# Mutating a nanobody against a Xanthomonadaceae DUF695 protein

The target was a DUF695 domain-containing protein from Xanthomonadaceae, possibly a single domain of it: MEDQRGWVLARKETEAGLSLLRLKTMEPEFDFGSFPERFNVIWVFQDPTNVGTPSTLDSEAMKRFEDRVCERVESDNQSILCMVFTEPGYREYVFLSRDIDSFLTVLNTITREPDPYPIEIHHETDSAYEFYNSYAQGIRGAP

The starting binder was a 113-residue nanobody (VHH): EVQLVESGGGVVQPGGSLRLSCVASRINFKDPRFAWYRQTPGNQRDWLATIGEVQSFQYADSVKGRFTVSRDNAKNTVYLQMNSLRPEDTALYYCRDTHKFYWGQGTLVTVSS

Folding the sequences together gives this model.
Amino acid sequence: MEDQRGWVLARKETEAGLSLLRLKTMEPEFDFGSFPERFNVIWVFQDPTNVGTPSTLDSEAMKRFEDRVCERVESDNQSILCMVFTEPGYREYVFLSRDIDSFLTVLNTITREPDPYPIEIHHETDSAYEFYNSYAQGIRGAP
Amino acid sequence: EVQLVESGGGVVQPGGSLRLSCVASRINFKDPRFAWYRQTPGNQRDWLATIGEVQSFQYADSVKGRFTVSRDNAKNTVYLQMNSLRPEDTALYYCRDTHKFYWGQGTLVTVSS
Repeated sequence: MEDQRGWVLARKETEAGLSLLRLKTMEPEFDFGSFPERFNVIWVFQDPTNVGTPSTLDSEAMKRFEDRVCERVESDNQSILCMVFTEPGYREYVFLSRDIDSFLTVLNTITREPDPYPIEIHHETDSAYEFYNSYAQGIRGAP
Repeated sequence: EVQLVESGGGVVQPGGSLRLSCVASRINFKDPRFAWYRQTPGNQRDWLATIGEVQSFQYADSVKGRFTVSRDNAKNTVYLQMNSLRPEDTALYYCRDTHKFYWGQGTLVTVSS
């Protein structure tokens, strides 16, 4: 019924600097079972402010990275970006992917700029999409 | 039910050292990143340091060179080693799993001149 255009601000905390979770709501018919490979890609800020927020340079580079990755993996329906954490010192992108090698190939291709992107890559097979679902349940229950 | 319990606070003189501990009381210390914060009365919590799995460290400028974060996954524990303490470091100290949006009770550090 609804398409998947709804990014929501799932959490915002300002008492300890800025701590955010943005979450993509999925249509009820979305086939999570086809995307069992979860990647948590963590961008480590290179020049954070004294309170851990990203510099303009990090923000611009992250925007380019996010656009390039999502253009490649979502146009091929290979992966979907479903959550973004922003915390002091880093931003974490959570992708659900069909295939490990395909996703990593995209990342390797994208990191051929003069300097490599400052990312850490974590992978787990999460066939029950438990990571995403643990954050999405509270949102689905709200009007 | 997941809990992070901070300990190791106390009263020290300026220039002294303390090591704070943060113990996960539940089963799953697999989360890749933890952070330390502190708070003084009437102020927001200040971020101090973040630690990832593979020696990925970041520090706020105010504590860089004086504080060191580390972890012992076998003990489900994150540490904050605080050296060259100053009266301005007096605060309630918290640790946090970066995927969780709750705060524990904290551990109090008092640096008395």

The site covered strands carrying the target's Arg11, Ile42, Val44, Glu87, Tyr90, Glu92, Glu120 and His122, nearby loops, and the helical Phe131 and Tyr135. The nanobody met it with all three CDRs and part of its framework. Numbering is sequential along each chain, without an antibody scheme.

All structures and binding effects here were computed, not measured. Each variant was compared with the parent sequence, meaning the best design up to that point.

## S56A

S56A reduced predicted target engagement. In CDR2, Ser56 had hydrogen-bonded to the target's Glu120. Alanine lacks the hydroxyl for that bond, a plausible cause, although the variant gave no reliable pose to inspect.

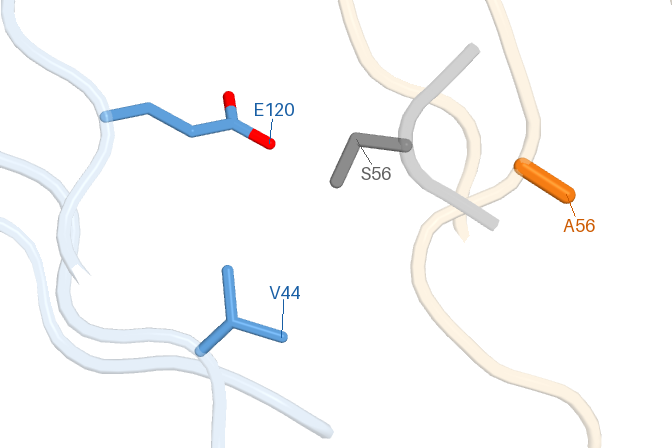
S56A laid onto the parent's pose by the target's Val44 and Glu120, with the old side chain gray, the new one orange and target residues blue. Each close-up shows one of several predicted models, with close polar atoms joined by dashes; only those that persist from model to model count as bonds in the text.

## V54N

V54N was predicted to be an improved binder and became the parent sequence. Val54 in CDR2 had no steady contact, and asparagine only grazed the target's His122. Elsewhere, the binder's Trp47 picked up the target's Val51 and Gln58 reached Pro48, while Pro32 left His122. A polar residue may have suited this loop better, but the direct contacts did not explain the gain.

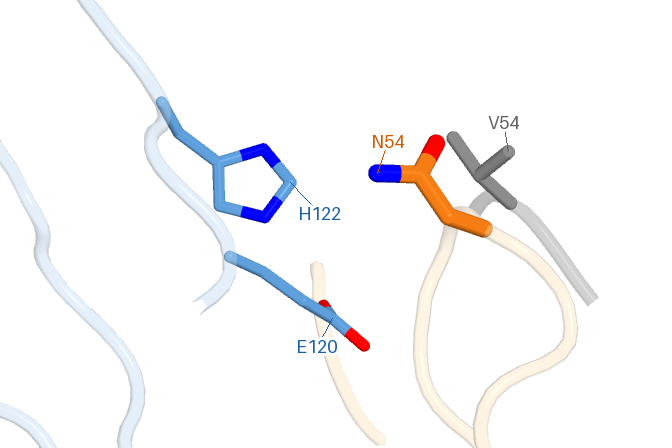
V54N beside the target's Glu120 and His122.

## R33N

Predicted affinity after R33N turned out far lower. Arg33 in CDR1 had lain against the target's Ile42 and Tyr90 and formed a salt bridge with Glu120. Asparagine is short and neutral, so it probably could do neither job. No dependable complex emerged.

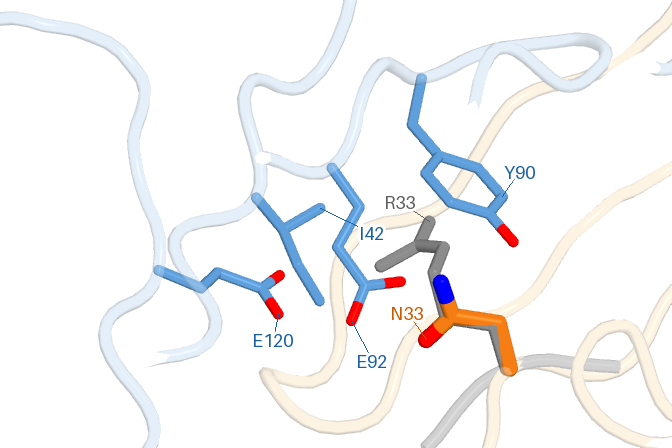
R33N overlaid on the parent's pose, with the target's Ile42, Tyr90, Glu92 and Glu120.

## E53Q/Q58E/F101L

The E53Q/Q58E/F101L variant was expected to associate far less readily than its parent. In CDR2, Glu53 had hydrogen-bonded to the target's His122, and Gln58 had touched Val44, Pro48 and Gly89 while bonding to the Phe45 backbone. In CDR3, Phe101 had rested against the target's Arg11, Leu21, Phe85 and Tyr135. With three simultaneous mutations and no trustworthy pose, none could be singled out.

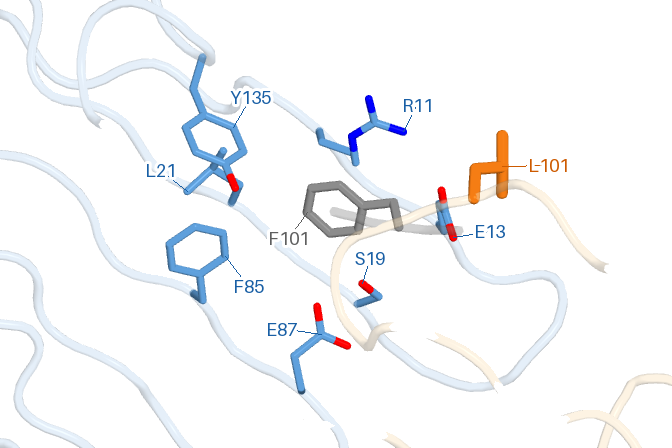
F101L from this variant, placed on the parent's pose among target residues including Arg11, Leu21, Phe85 and Tyr135.

## F101K

F101K sharply reduced modelled engagement, and the pose became uncertain. The mutation removed the ring that had packed against the target's Arg11 and its hydrophobic neighbors. It also would have put a positive charge beside that arginine, so repulsion was a reasonable suspect.

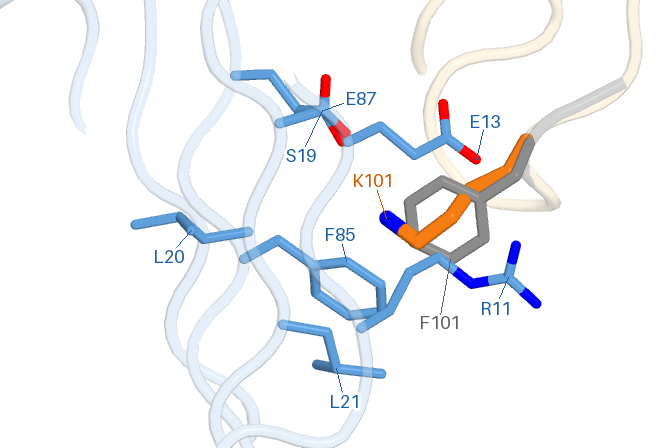
F101K superimposed on the parent's pose near the target's Arg11, Glu13, Leu21 and Phe85.

## R33I/R96I/K100Y

The computed verdict on R33I/R96I/K100Y was a severely impaired binder, with no settled pose. Arg33 had paired with the target's Glu120, while Arg96 in CDR3 had paired with Glu13 and hydrogen-bonded to Ser19. The binder's Lys100 had only brushed Ser134 and Tyr135. Stripping three positive charges from a binder facing so many glutamates probably hurt, though the individual costs were unresolved.

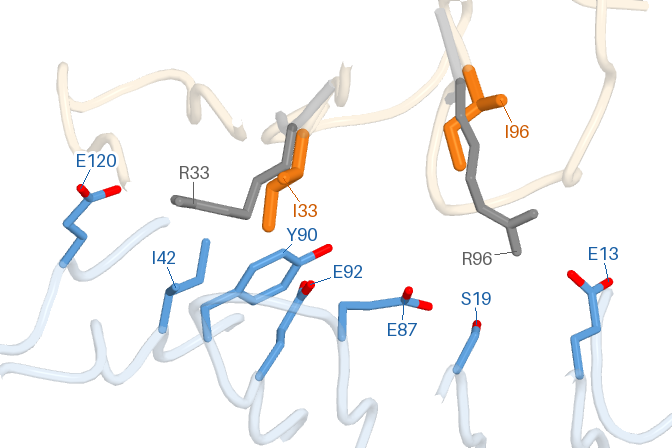
R33I and R96I laid onto the parent's pose, with target residues including Glu13, Ser19, Tyr90 and Glu120.

## F101E

Predicted affinity with F101E was essentially unchanged, and the parent sequence stayed. Glutamate gave up the ring's packing on the target's Leu21, Phe85 and Tyr135, but kept contact with Arg11 and formed a salt bridge to it. The binder's Arg96 also switched from Glu13 to Glu87. Set beside F101K, this suggested that the ring was replaceable if the new charge complemented the target's Arg11.

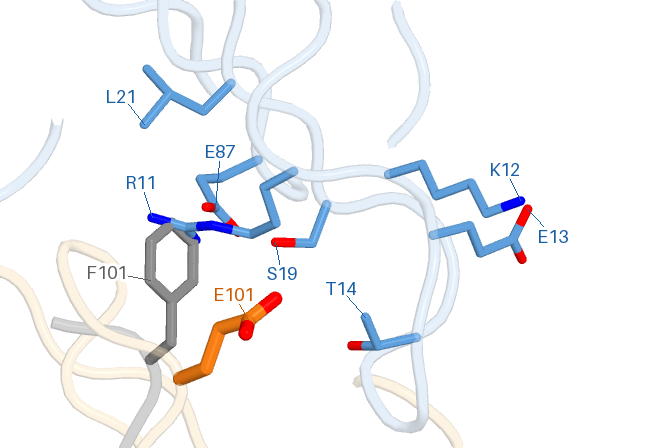
F101E with the target's Arg11, Glu13, Ser19 and Leu21.

## Q58A

The Q58A variant was predicted to associate far more readily, and it became the parent sequence. Alanine lost glutamine's packing on the target's Val44 and its bond to the Phe45 backbone, and only skimmed Pro48 and Gly89.

The gains were mostly next door: the binder's Phe57 settled against the target's Tyr90, and Gln55 hydrogen-bonded to Glu120. My inference is that the smaller side chain let CDR2 seat better. A residue can make several contacts and still be in the way.

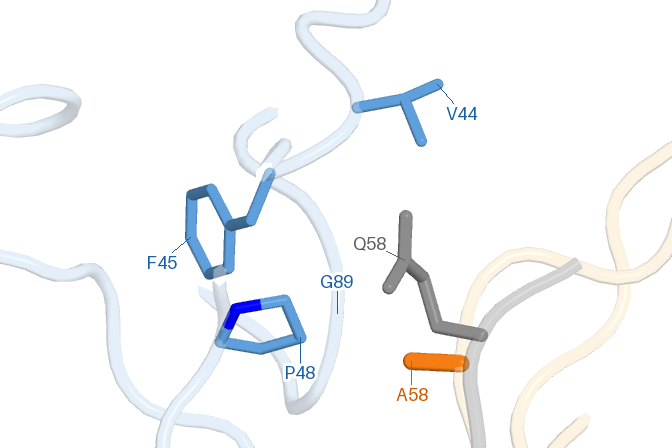
Q58A by the target's Val44, Phe45, Pro48 and Gly89.

## T50W/Q55R/F57Y

T50W/Q55R/F57Y greatly reduced predicted engagement. Thr50 had hydrogen-bonded to the backbone of the target's Pro88 and packed against Tyr90. Tryptophan touched Gly89 and Tyr90 but lost the bond. Arg55 did not keep glutamine's link to the target's Glu120, despite the opposite charges, and Tyr57 lost phenylalanine's contacts with Ile42, Val44, Tyr90 and Glu120. The combined bulk may have displaced CDR2.

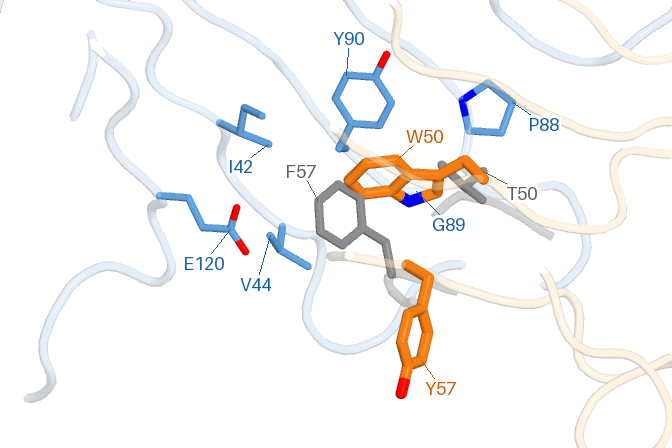
T50W and F57Y near the target's Ile42, Val44, Pro88, Tyr90 and Glu120.

## G52L/E53P/H99R

G52L/E53P/H99R was modelled as an improved binder and took over as the parent sequence. The binder's Gly52 had made no steady contact, whereas leucine covered the target's hydrophobic Ile42, Val44 and Tyr90, taking the first two over from Phe57. Pro53 kept the packing on the target's His122 without glutamate's hydrogen bond, and the neighboring Asn54 gained a backbone bond to Glu120.

In CDR3, His99 had hydrogen-bonded to the target's Glu92. Arginine made this a salt bridge, retained the packing on Phe85 and Phe131, and traded a backbone bond with Tyr135 for one with Arg11. Both the hydrophobic cover and the charge pairing made chemical sense, but neither was tested alone.

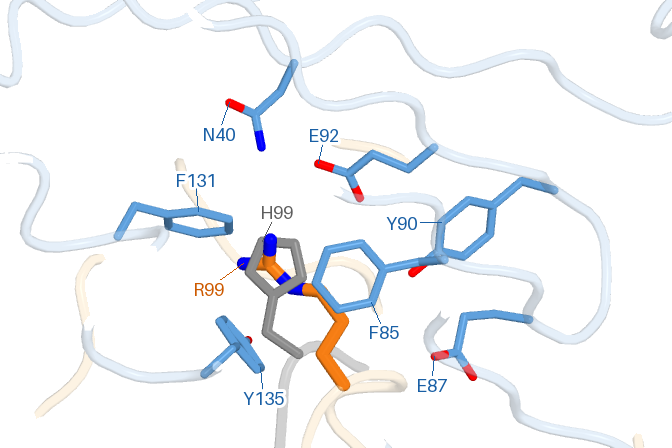
H99R among the target's Phe85, Glu87, Tyr90, Glu92 and Phe131.

## L52M/Y59D/R99K

Computed affinity after L52M/Y59D/R99K came out about the same, so the mutations were not kept. Met52 covered the same target patch as leucine, and Asp59, like tyrosine, only grazed the target's Pro48. Lys99 preserved the Glu92 salt bridge and hydrogen-bonded to Tyr90, but lost the packing on Phe85 and Phe131. The target's Glu120 lost its contacts with Ser56 and gained a hydrogen bond from Asn54. Conserving hydrophobicity at 52 and charge at 99 may have sufficed, though opposing effects could also have cancelled.

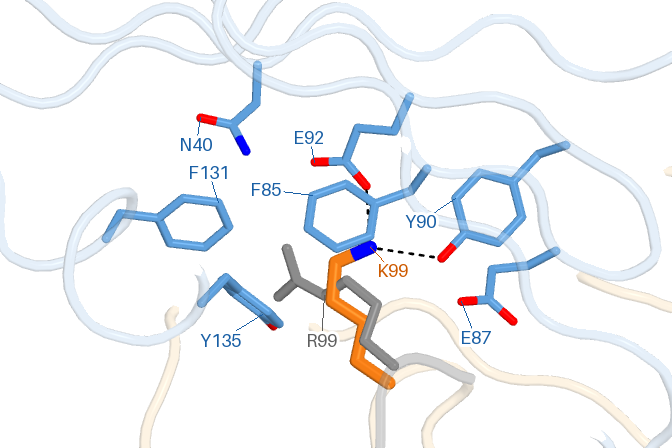
R99K with the target's Phe85, Tyr90, Glu92 and Phe131.

## N54Y

The N54Y variant was expected to associate less readily than the parent sequence. Asn54 had packed against the target's Glu120 and His122, with a backbone bond to Glu120. Tyrosine reached Ile42 and kept His122 but lost Glu120. The binder's Arg33 also left Ile42, Pro53 left His122, and Asp61 came close to the target's like-charged Asp47. The large ring apparently gained its contact at its neighbors' expense.

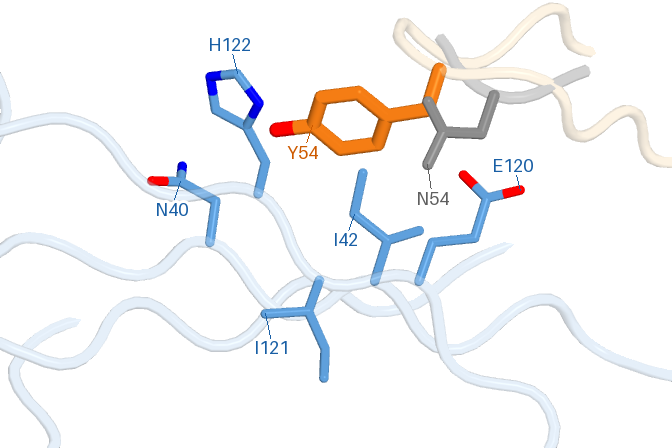
N54Y near the target's Ile42, Glu120 and His122.

## T50W

T50W alone cut modelled engagement drastically and left no credible pose. Thr50 had fitted against the target's Tyr90 while bonding to the Pro88 backbone, and tryptophan was probably too large for that space. It could therefore have accounted for the earlier T50W/Q55R/F57Y result, although the parent differed and the other two mutations were never tested separately.

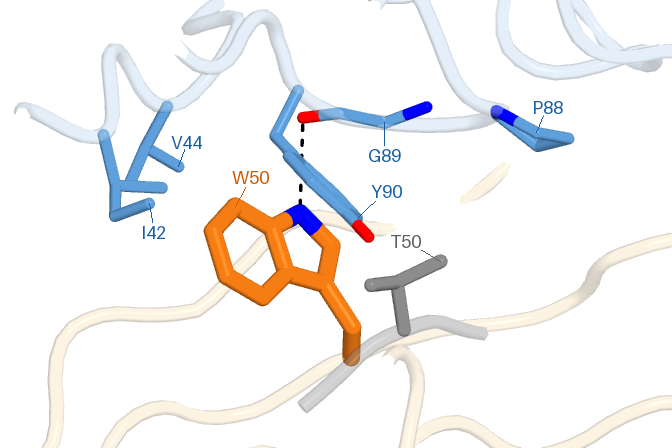
T50W by the target's Pro88, Gly89 and Tyr90.

## F101Y

The prediction for F101Y was an equivalent binder, and the parent sequence stayed. By now Phe101 lay against the target's Arg11, Glu13 and Ser19. Tyrosine kept the packing on the first two and hydrogen-bonded to Arg11 and Ser19. Those bonds may only have repaid the cost of taking polar groups out of water.

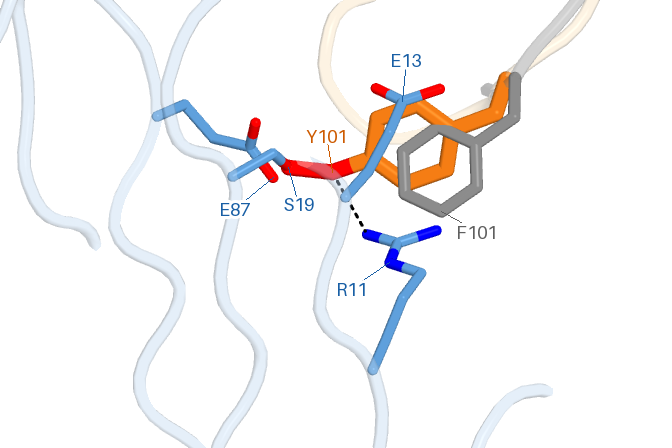
F101Y beside the target's Arg11, Glu13, Ser19 and Glu87.

## Q55S

Predicted affinity following Q55S was about unchanged, and the mutation was not adopted. Gln55 had made a backbone hydrogen bond with the target's Glu120, which serine only brushed. The binder's Asn54 and Ser56 also held that residue, perhaps making this contact dispensable.

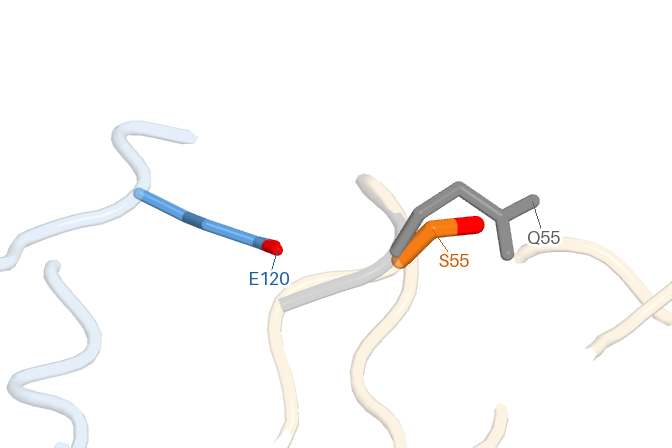
Q55S next to the target's Glu120.

## The best design and what this target wants

The best design carried G52L/E53P/V54N/Q58A/H99R and was predicted to bind far better than the start, with a confidently modelled interface: EVQLVESGGGVVQPGGSLRLSCVASRINFKDPRFAWYRQTPGNQRDWLATILPNQSFAYADSVKGRFTVSRDNAKNTVYLQMNSLRPEDTALYYCRDTRKFYWGQGTLVTVSS

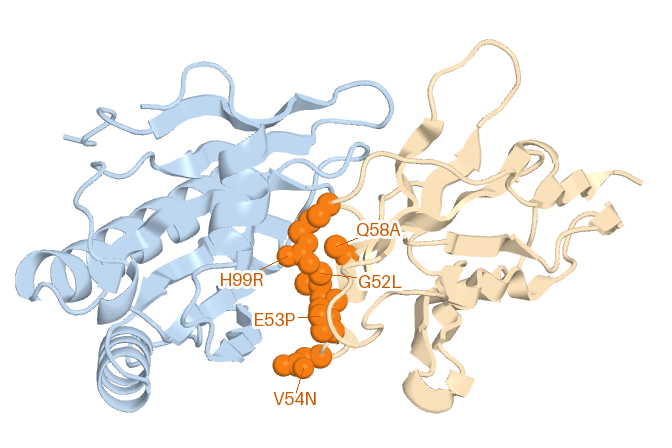
The final complex, with the target pale blue, the binder pale orange and side chains that differ from the start as orange spheres.

The predictions favored positive side chains facing the target's glutamates. In the final model, the binder's Arg33 and Arg99 both paired with Glu92, and Arg96 paired with Glu13. Arg33, which also packed on the target's Ile42 and Tyr90, had the clearest support, since replacing it alone was very costly. Lysine appeared acceptable at 99. Binder position 101, beside the target's Arg11, accepted phenylalanine, tyrosine or glutamate, but not lysine.

In CDR2, the predictions favored close fit: compact Thr50 against the target's Pro88 and Tyr90, small Ala58 by Gly89, and polar Asn54 and Ser56 along Glu120. Leucine or methionine at 52 covered the target's Ile42, Val44 and Tyr90, with Pro53 against His122, though these were only assessed in combinations. Position 55 tolerated serine. The framework's Trp47, never mutated, rested on the target's Pro48 to Gly52 loop.

The mutations to avoid, by these predictions, were those that removed Arg33 or the Ser56 hydroxyl, put a positive charge at 101, or forced a large ring into 50 or 54.